# Side-chain swaps in a minibinder against a Bacillus safensis GP-PDE domain-containing protein

The starting design was a 64-residue minibinder that lay along two strands of its target, a GP-PDE domain-containing protein from Bacillus safensis.

Target sequence: MYIIAHRGSSSAAPENTIAAFDLAVQQGADYIELDVQLTMDQHVAVIHDDTVNRTTNGSGLVKSYTLDRLKKLDAGSWFDSQYANERIPTLQEILKRYAHRVGILIEIKHPKRQIGIEKAVVDIINRFAYSRHIMVQSFDANALQRVKAYAPSLRTAFIIKPSAFKLTKKKNSGVQLLCQLP

Starting design: MDPRNFVRVRPGEDIAEAARRANGSPNVPLEDSPYTYEELEAEVRAKYPGLGPDVPVLFISDDD

Folding the sequences together gives this model.
Amino acid sequence: MYIIAHRGSSSAAPENTIAAFDLAVQQGADYIELDVQLTMDQHVAVIHDDTVNRTTNGSGLVKSYTLDRLKKLDAGSWFDSQYANERIPTLQEILKRYAHRVGILIEIKHPKRQIGIEKAVVDIINRFAYSRHIMVQSFDANALQRVKAYAPSLRTAFIIKPSAFKLTKKKNSGVQLLCQLP
Amino acid sequence: MDPRNFVRVRPGEDIAEAARRANGSPNVPLEDSPYTYEELEAEVRAKYPGLGPDVPVLFISDDD
Repeated sequence: MYIIAHRGSSSAAPENTIAAFDLAVQQGADYIELDVQLTMDQHVAVIHDDTVNRTTNGSGLVKSYTLDRLKKLDAGSWFDSQYANERIPTLQEILKRYAHRVGILIEIKHPKRQIGIEKAVVDIINRFAYSRHIMVQSFDANALQRVKAYAPSLRTAFIIKPSAFKLTKKKNSGVQLLCQLP
Repeated sequence: MDPRNFVRVRPGEDIAEAARRANGSPNVPLEDSPYTYEELEAEVRAKYPGLGPDVPVLFISDDD
């Protein structure tokens, strides 16, 4: 049984920050799970939303920030003022800090909004010797196929919500389960 | 690796709570579904035939 800390220990610390990941490792999670977005200058930032508004003191699209500008944002105070020193991590920073200590699940979101994200993620993973403890997951099966094309030995997982399936009636054949995802 | 062995921590849940829930229900990601993991996996693989058999399908909660 493998316990996955979704965006770190996100009930007790600000999601997708070093504080949340440190706490998840201390609490004995088997995997930390994180989300990635491309910056304007093609760095891979660790953040769930395509905007910075909900989880920082800034506003606007992640892809409209250079990494340097993104690093100036406070990523912790939205959760609690004690975390005012938390910053948006890069994927490289997270892999350097955690890949030898815990399993890492990297979620690629909305690859059509982030052209080049799959290769950027694979290139960063390939810098580290612990790649067997890293898995790339996505709701997008085509993104996973592209990841596998770049790195055939990299572990991937397809993620889906049960609500993506609905019962439909077919004439003369009864009920059929349909996946509503593209 | 068996994808049914992954337990994702829920919103408002800590890691110790997730571990206790997992020990009580080995098929946790599908506990609210009227379908088995095998039924859902078969539909996913039918829709996405390019998913290799070595790519696990993970079902995640709708309440995140």

The binder's first strand paired with target Tyr2 and Ile4, and its second with target Phe158 and Ile160. Its first helix rested near target Ala24 and Gln27, while its second covered a hydrophobic patch including Phe165 and Leu177. All structures and binding effects here were computed, not measured, and may be mistaken. Each round made swaps in the best binder so far, the incumbent.

## Round 1: p.Phe6Leu and p.Ala18Val

Predicted binding was essentially unchanged, and the starting design stayed. In the first strand, leucine kept the phenylalanine's contacts with target Tyr2 and Ile4 but lost Tyr31. Binder position 18, in the first helix, made no lasting target contact with either side chain.

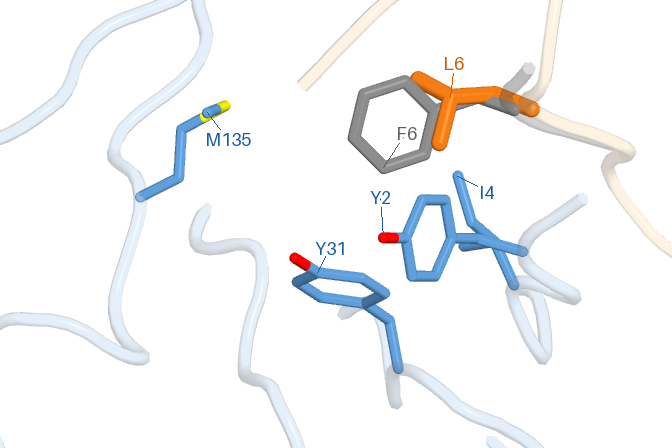
The p.Phe6Leu swap beside target Tyr2, Ile4 and Tyr31, with the old side chain gray, the new one orange and target residues blue, as in all close-ups. The close-ups each come from a single predicted structure, whose polar contacts are dashed; the text goes by what most predictions agree on, which may be fewer bonds.

## Round 2: p.Asn5His, p.Glu43Arg and p.Val57Glu

The calculation disfavored this set, which yielded no reliable binding arrangement. Binder Asn5 had hydrogen-bonded through its backbone to target Tyr2, Glu43 had lain against Phe165 and Leu177, and Val57 against Phe158. A charge beside Phe158 may have been costly, but no swap was tested alone.

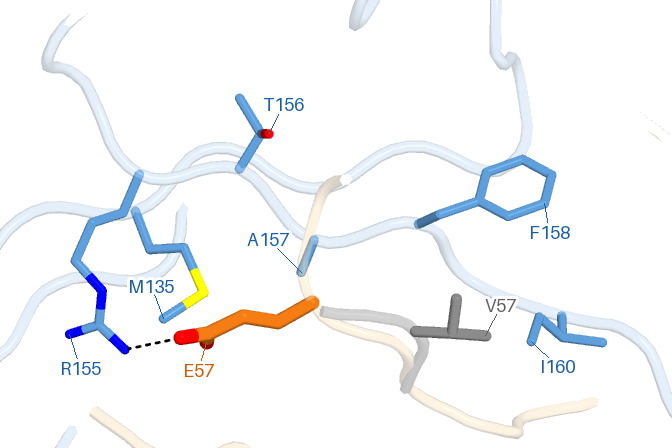
The p.Val57Glu swap near target Ala157, Phe158 and Ile160.

## Round 3: p.Met1Leu and p.Arg8Gln

This pair ranked level with the incumbent and was dropped. The terminal leucine settled against target Tyr2, Met135 and Arg155, where methionine had made only glancing contact. First-strand Gln8 still touched target His6 but gave up the arginine's hydrogen bond and its salt bridges to Glu33 and Glu107. Those bridges were either dispensable or offset.

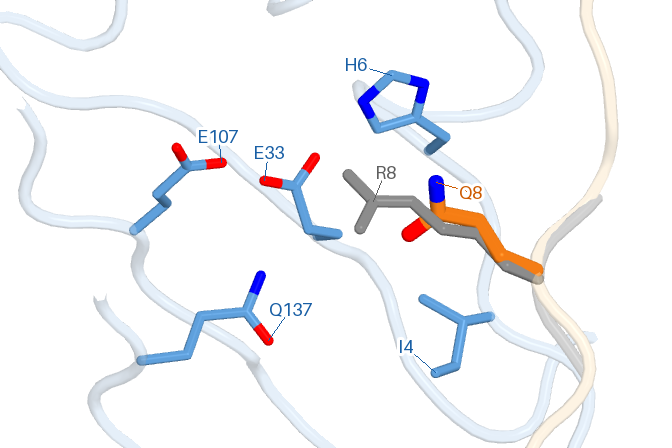
The p.Arg8Gln swap near target His6, Glu33 and Glu107.

## Round 4: p.Glu13Asn and p.Leu51Tyr

Predicted binding was weaker, and the binder could not be placed with confidence. Both positions lay in loops, where Glu13 had made a backbone hydrogen bond to target Ser11 and Leu51 had touched Phe158. Tyrosine may have been too bulky or polar there, although the effects could not be separated.

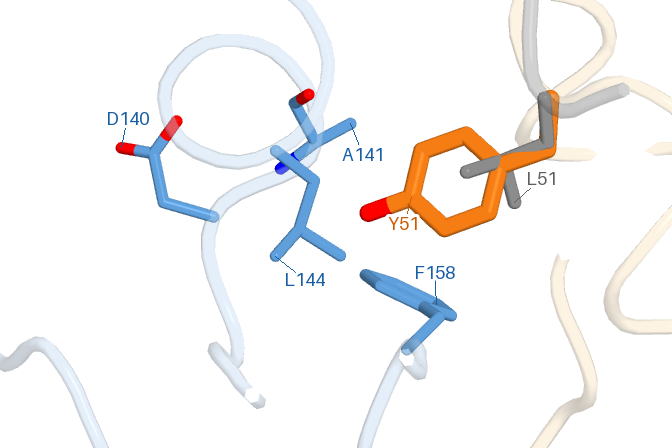
The p.Leu51Tyr swap near target Ala141, Leu144 and Phe158.

## Round 5: p.Gly12Ala and p.Glu39Lys

These swaps ranked lower, again without a dependable model of the complex. Binder Gly12, in a loop, had only grazed target Ser11, and Glu39, in the second helix, had grazed Leu177. Such faint contacts did not explain the result.

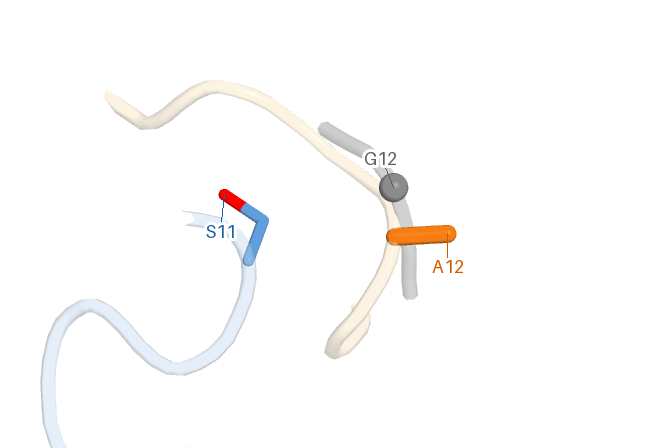
The p.Gly12Ala swap beside target Ser11.

## Round 6: p.Ala19Arg and p.Glu43Ile

The modelled interface improved, and both swaps were carried forward. In the first helix, alanine had scarcely reached target Ile3. Arginine lay against it, hydrogen-bonded to the Gly28 backbone and formed a salt bridge with Asp30. In the second helix, isoleucine kept the glutamate's contacts with target Phe165 and Leu177 and added Leu178 and Cys179, plausibly suiting that nonpolar surface better than an acid. Either or both could have supplied the gain.

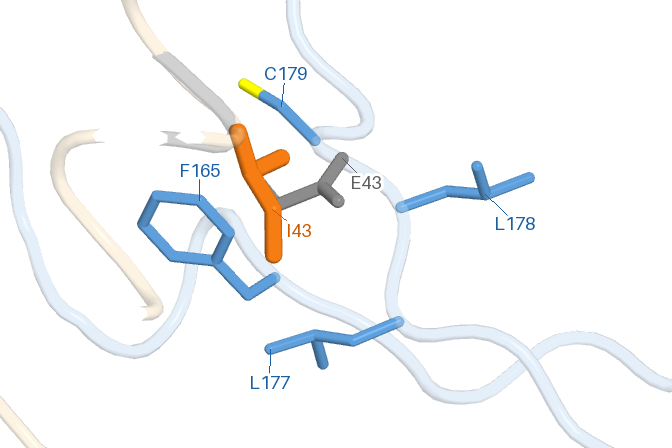
The p.Glu43Ile swap against target Phe165, Leu177, Leu178 and Cys179.

## Round 7: p.Glu13Ser and p.Asp62Glu

The ranking hardly moved, so the incumbent remained. Binder Ser13 lost the backbone hydrogen bond to target Ser11. In the tail, Glu62 hydrogen-bonded to target Lys161 and Ser163, whereas aspartate had merely brushed Lys161. These loop changes may have cancelled or mattered little.

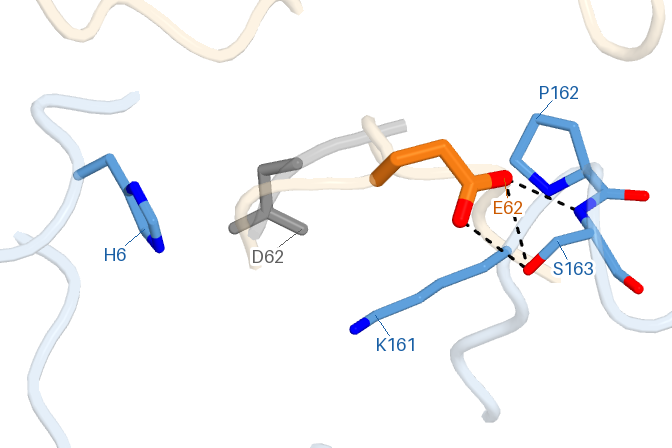
The p.Asp62Glu swap near target Lys161 and Ser163.

## Round 8: p.Arg8Tyr and p.Glu13His

A predicted loss followed, and the pair was rejected. Binder Tyr8 exchanged the arginine's contact with target His6 for contact with Ile4 and a hydrogen bond to Gln137. His13 retained the backbone bond to target Ser11. The contacts offered no clear cause.

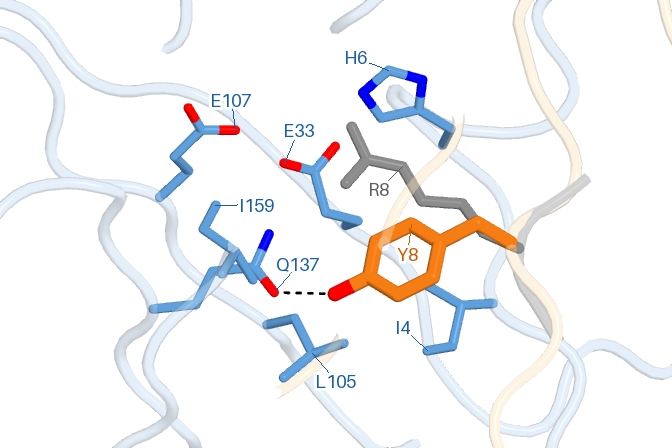
The p.Arg8Tyr swap among target Ile4, His6 and Gln137.

## Round 9: p.Arg8Tyr and p.Pro56Leu

Predicted binding was stronger, making this design the incumbent. Binder Tyr8 engaged target Ile4 and Gln137 as in round 8, suggesting that the accompanying swaps distinguished the outcomes. In the second strand, Leu56 kept the proline's contacts with target Ala157 and Phe158, reached Met135 and added a backbone hydrogen bond to Thr156. Proline lacks a backbone NH, so its replacement probably extended the strand pairing.

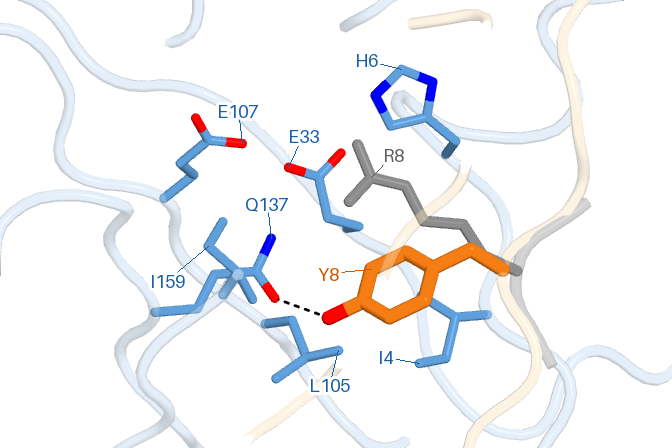
The p.Arg8Tyr swap with target Ile4, Leu105 and Gln137.

## Round 10: p.Phe6Lys and p.Arg19Pro

The modelled interface deteriorated sharply, and the binder shifted. Lys6 left the phenylalanine's site among target Tyr2, Ile4, Tyr31 and Met135, and the binder's backbone bonds to Tyr2 disappeared. Pro19 lost the arginine's contacts with target Ile3, Gly28 and Asp30. A charge in a hydrophobic site and a proline in a helix were both plausible causes.

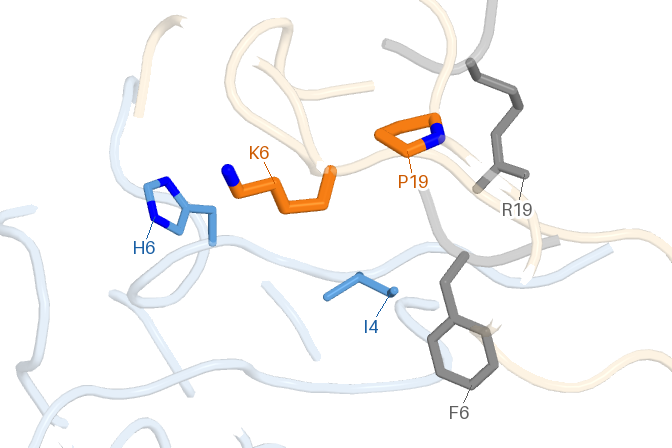
The p.Phe6Lys and p.Arg19Pro swaps near target Ile4 and His6, with the old binder laid onto the new pose.

## Round 11: p.Phe6Tyr and p.Asp64Asn

The calculation showed no real preference, and neither swap was kept. Binder Tyr6 preserved the phenylalanine's contacts and added a hydrogen bond to target Arg155, while terminal Asn64 drew closer to target His6. Together with round 1, this suggested that position 6 tolerated several large, uncharged side chains.

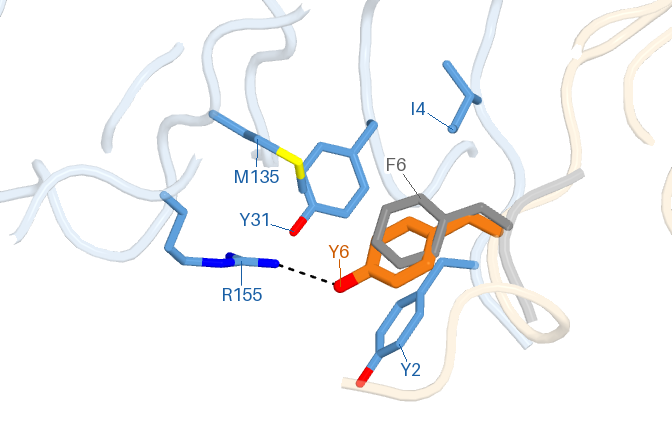
The p.Phe6Tyr swap among target Tyr2, Tyr31, Met135 and Arg155.

## Round 12: p.Tyr35Leu and p.Phe59Leu

Predicted binding held steady, leaving the incumbent in place. Loop residue Leu35 touched target Leu177 as tyrosine had, and second-strand Leu59 kept Ile160 but lost Phe165. Smaller hydrophobic side chains appeared adequate at both positions.

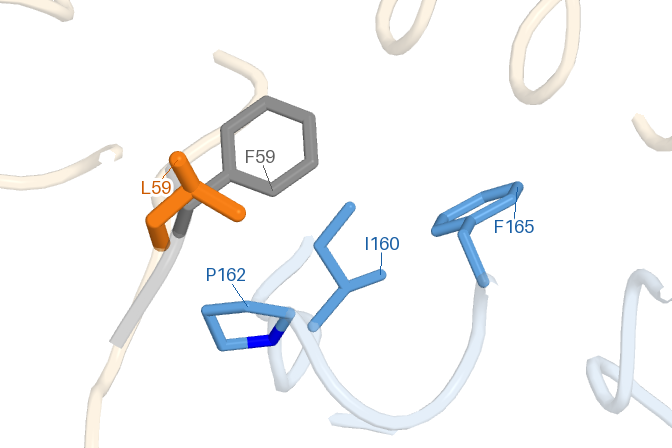
The p.Phe59Leu swap near target Ile160 and Phe165.

## Round 13: p.Ile15His and p.Tyr48Met

This pair was disfavored by the calculation. First-helix His15 stayed against target Ala24 and Gln27, trading Ala5 for Ile3 and Ala29, a largely nonpolar setting for a polar ring. In the loop after the second helix, Met48 kept target Phe158 and Leu181 but lost Ala141, Pro182 and a hydrogen bond to the Leu181 backbone. Either swap might have been responsible.

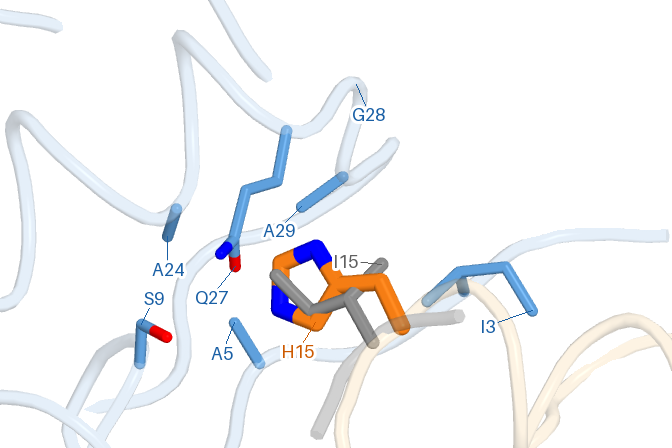
The p.Ile15His swap among target Ile3, Ala24, Gln27 and Ala29.

## Round 14: p.Val7Ile and p.Tyr48Phe

With no appreciable predicted gain or loss, the incumbent stood. First-strand Ile7 preserved the backbone pairing and added contact with target Met1. Binder Phe48 kept target Ala141, Phe158 and Leu181 but lost Pro182 and the hydrogen bond, suggesting that the tyrosine hydroxyl was not essential.

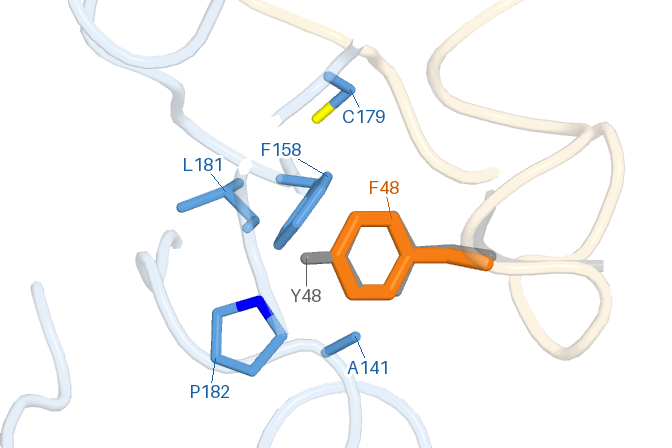
The p.Tyr48Phe swap beside target Ala141, Phe158 and Leu181.

## Round 15: p.Met1Tyr and p.Val55Lys

The result was a large predicted loss, with the binder repositioned. Its new Tyr1 gained contact with target Tyr2 and a hydrogen bond to Arg155. Lys55, just before the second strand, lost the valine's contact with target Ala157 and only skimmed Leu181. Putting a charge at this nonpolar contact may have unsettled the binder, though that was not tested separately.

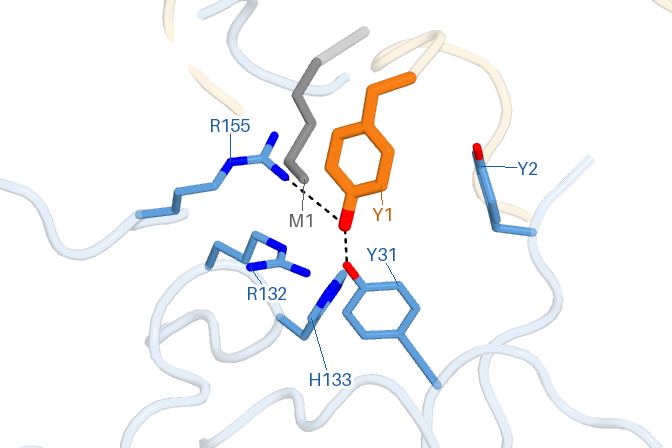
The p.Met1Tyr swap near target Tyr2 and Arg155, with the old binder laid onto the new pose.

## Round 16: p.Val9Ile and p.Leu51Gln

The design ranked lower than the incumbent. Just past the first strand, Ile9 kept the backbone bond to target Ile4 and added contacts with Ile3, Ile4 and Ala5. Binder Gln51 left target Phe158 and hydrogen-bonded to the Ala141 backbone. As in round 4, a more polar replacement for Leu51 accompanied a loss, hinting that leucine suited this site.

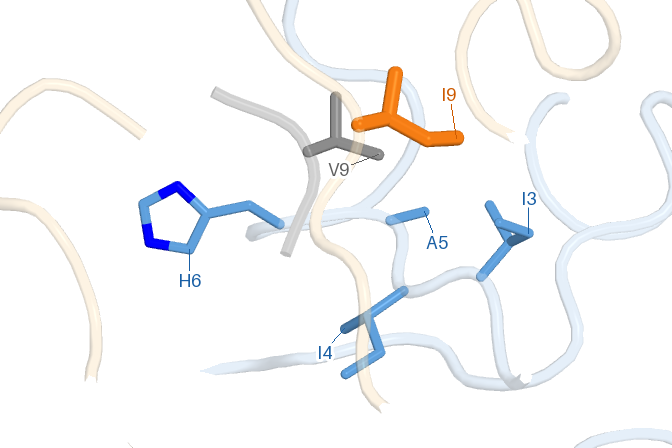
The p.Val9Ile swap along target Ile3, Ile4 and Ala5.

## Round 17: p.Val7Tyr, p.Tyr35Phe and p.Ile60Phe

The calculation favored this combination, which became the incumbent. Binder Tyr7 kept the strand pairing while its side chain contacted target Met1 instead of Ile3. Phe35 added target Leu167 and Cys179 to Leu177. Second-strand Phe60 retained target Phe139, Ile159 and the backbone bond to Ile160, exchanging Lys161 for His6. Broader nonpolar and aromatic contact probably helped, but no single swap could be credited.

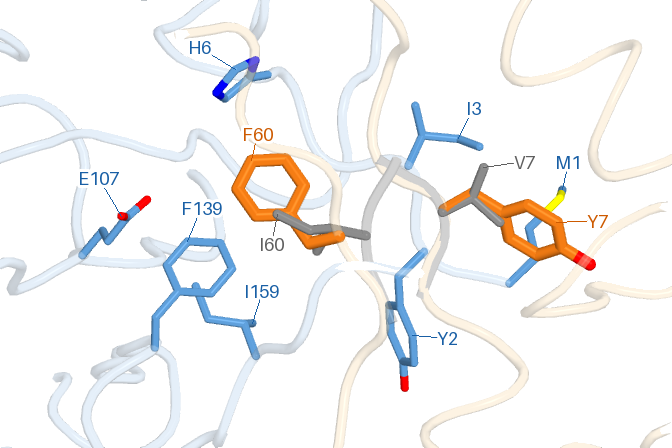
The p.Ile60Phe and p.Val7Tyr swaps near target Met1, His6, Phe139 and Ile159.

## Round 18: p.Asn23Arg, p.Val44Asp and p.Asp63Glu

Predicted binding was much weaker, and no trustworthy placement emerged. Binder Asn23 and Asp63 had been peripheral, near target Met1 and Arg7 respectively. Val44, in the second helix, had nestled among target Phe158, Ile160, Phe165 and Leu181, so burying an aspartate there was the likeliest cause.

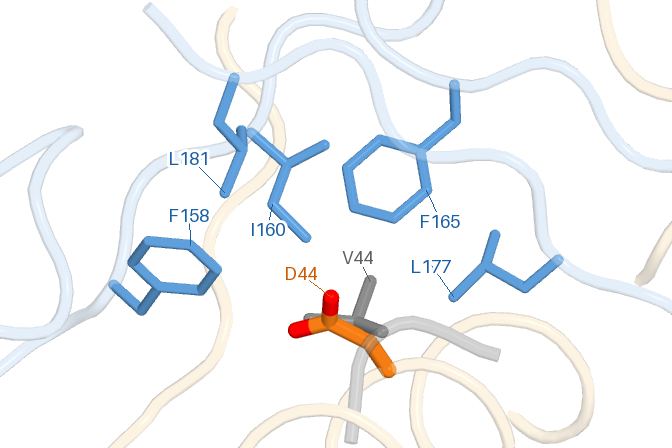
The p.Val44Asp swap among target Phe158, Ile160, Phe165 and Leu181.

## The final design

The best design came from round 17 and carried p.Val7Tyr, p.Arg8Tyr, p.Ala19Arg, p.Tyr35Phe, p.Glu43Ile, p.Pro56Leu and p.Ile60Phe. It ranked far higher than the start, with a confidently predicted interface.

Final sequence: MDPRNFYYVRPGEDIAEARRRANGSPNVPLEDSPFTYEELEAIVRAKYPGLGPDVLVLFFSDDD

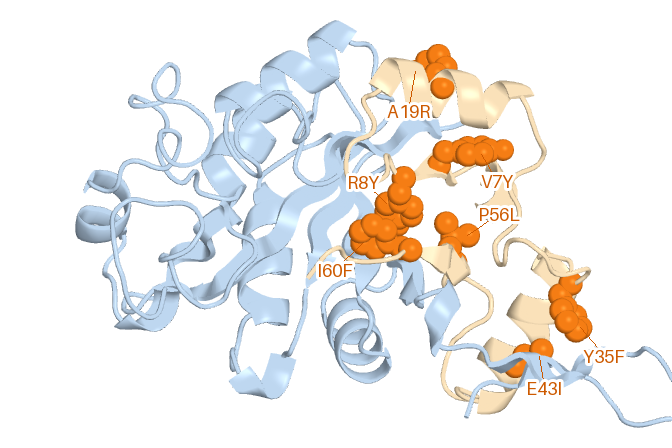
The final complex, with the target pale blue, the binder pale orange and side chains that differ from the start as orange spheres.

## What the predictions favored

The predictions favored backbone pairing along both target strands, with binder positions 5, 7 and 9 bonding to Tyr2 and Ile4, and positions 56, 58 and 60 to Thr156, Phe158 and Ile160. The better designs had a large, uncharged side chain at 6, tyrosine at 7 and 8, leucine rather than proline at 56 and phenylalanine at 60. They covered the target surface around Phe158, Phe165, Leu177 and Leu181 with hydrophobic residues at 35, 43, 44, 51 and 59 and an aromatic ring at 48. In the first helix, they combined nonpolar Ile15 with Arg19, which reached target Asp30.

Disfavored designs included those with charges at binder positions 6, 44, 55 or 57, more polar residues at 15 or 51, or proline at 19. Extra hydrogen bonds at the periphery brought no clear predicted benefit. Because swaps were always made in groups, each of these preferences remained an inference.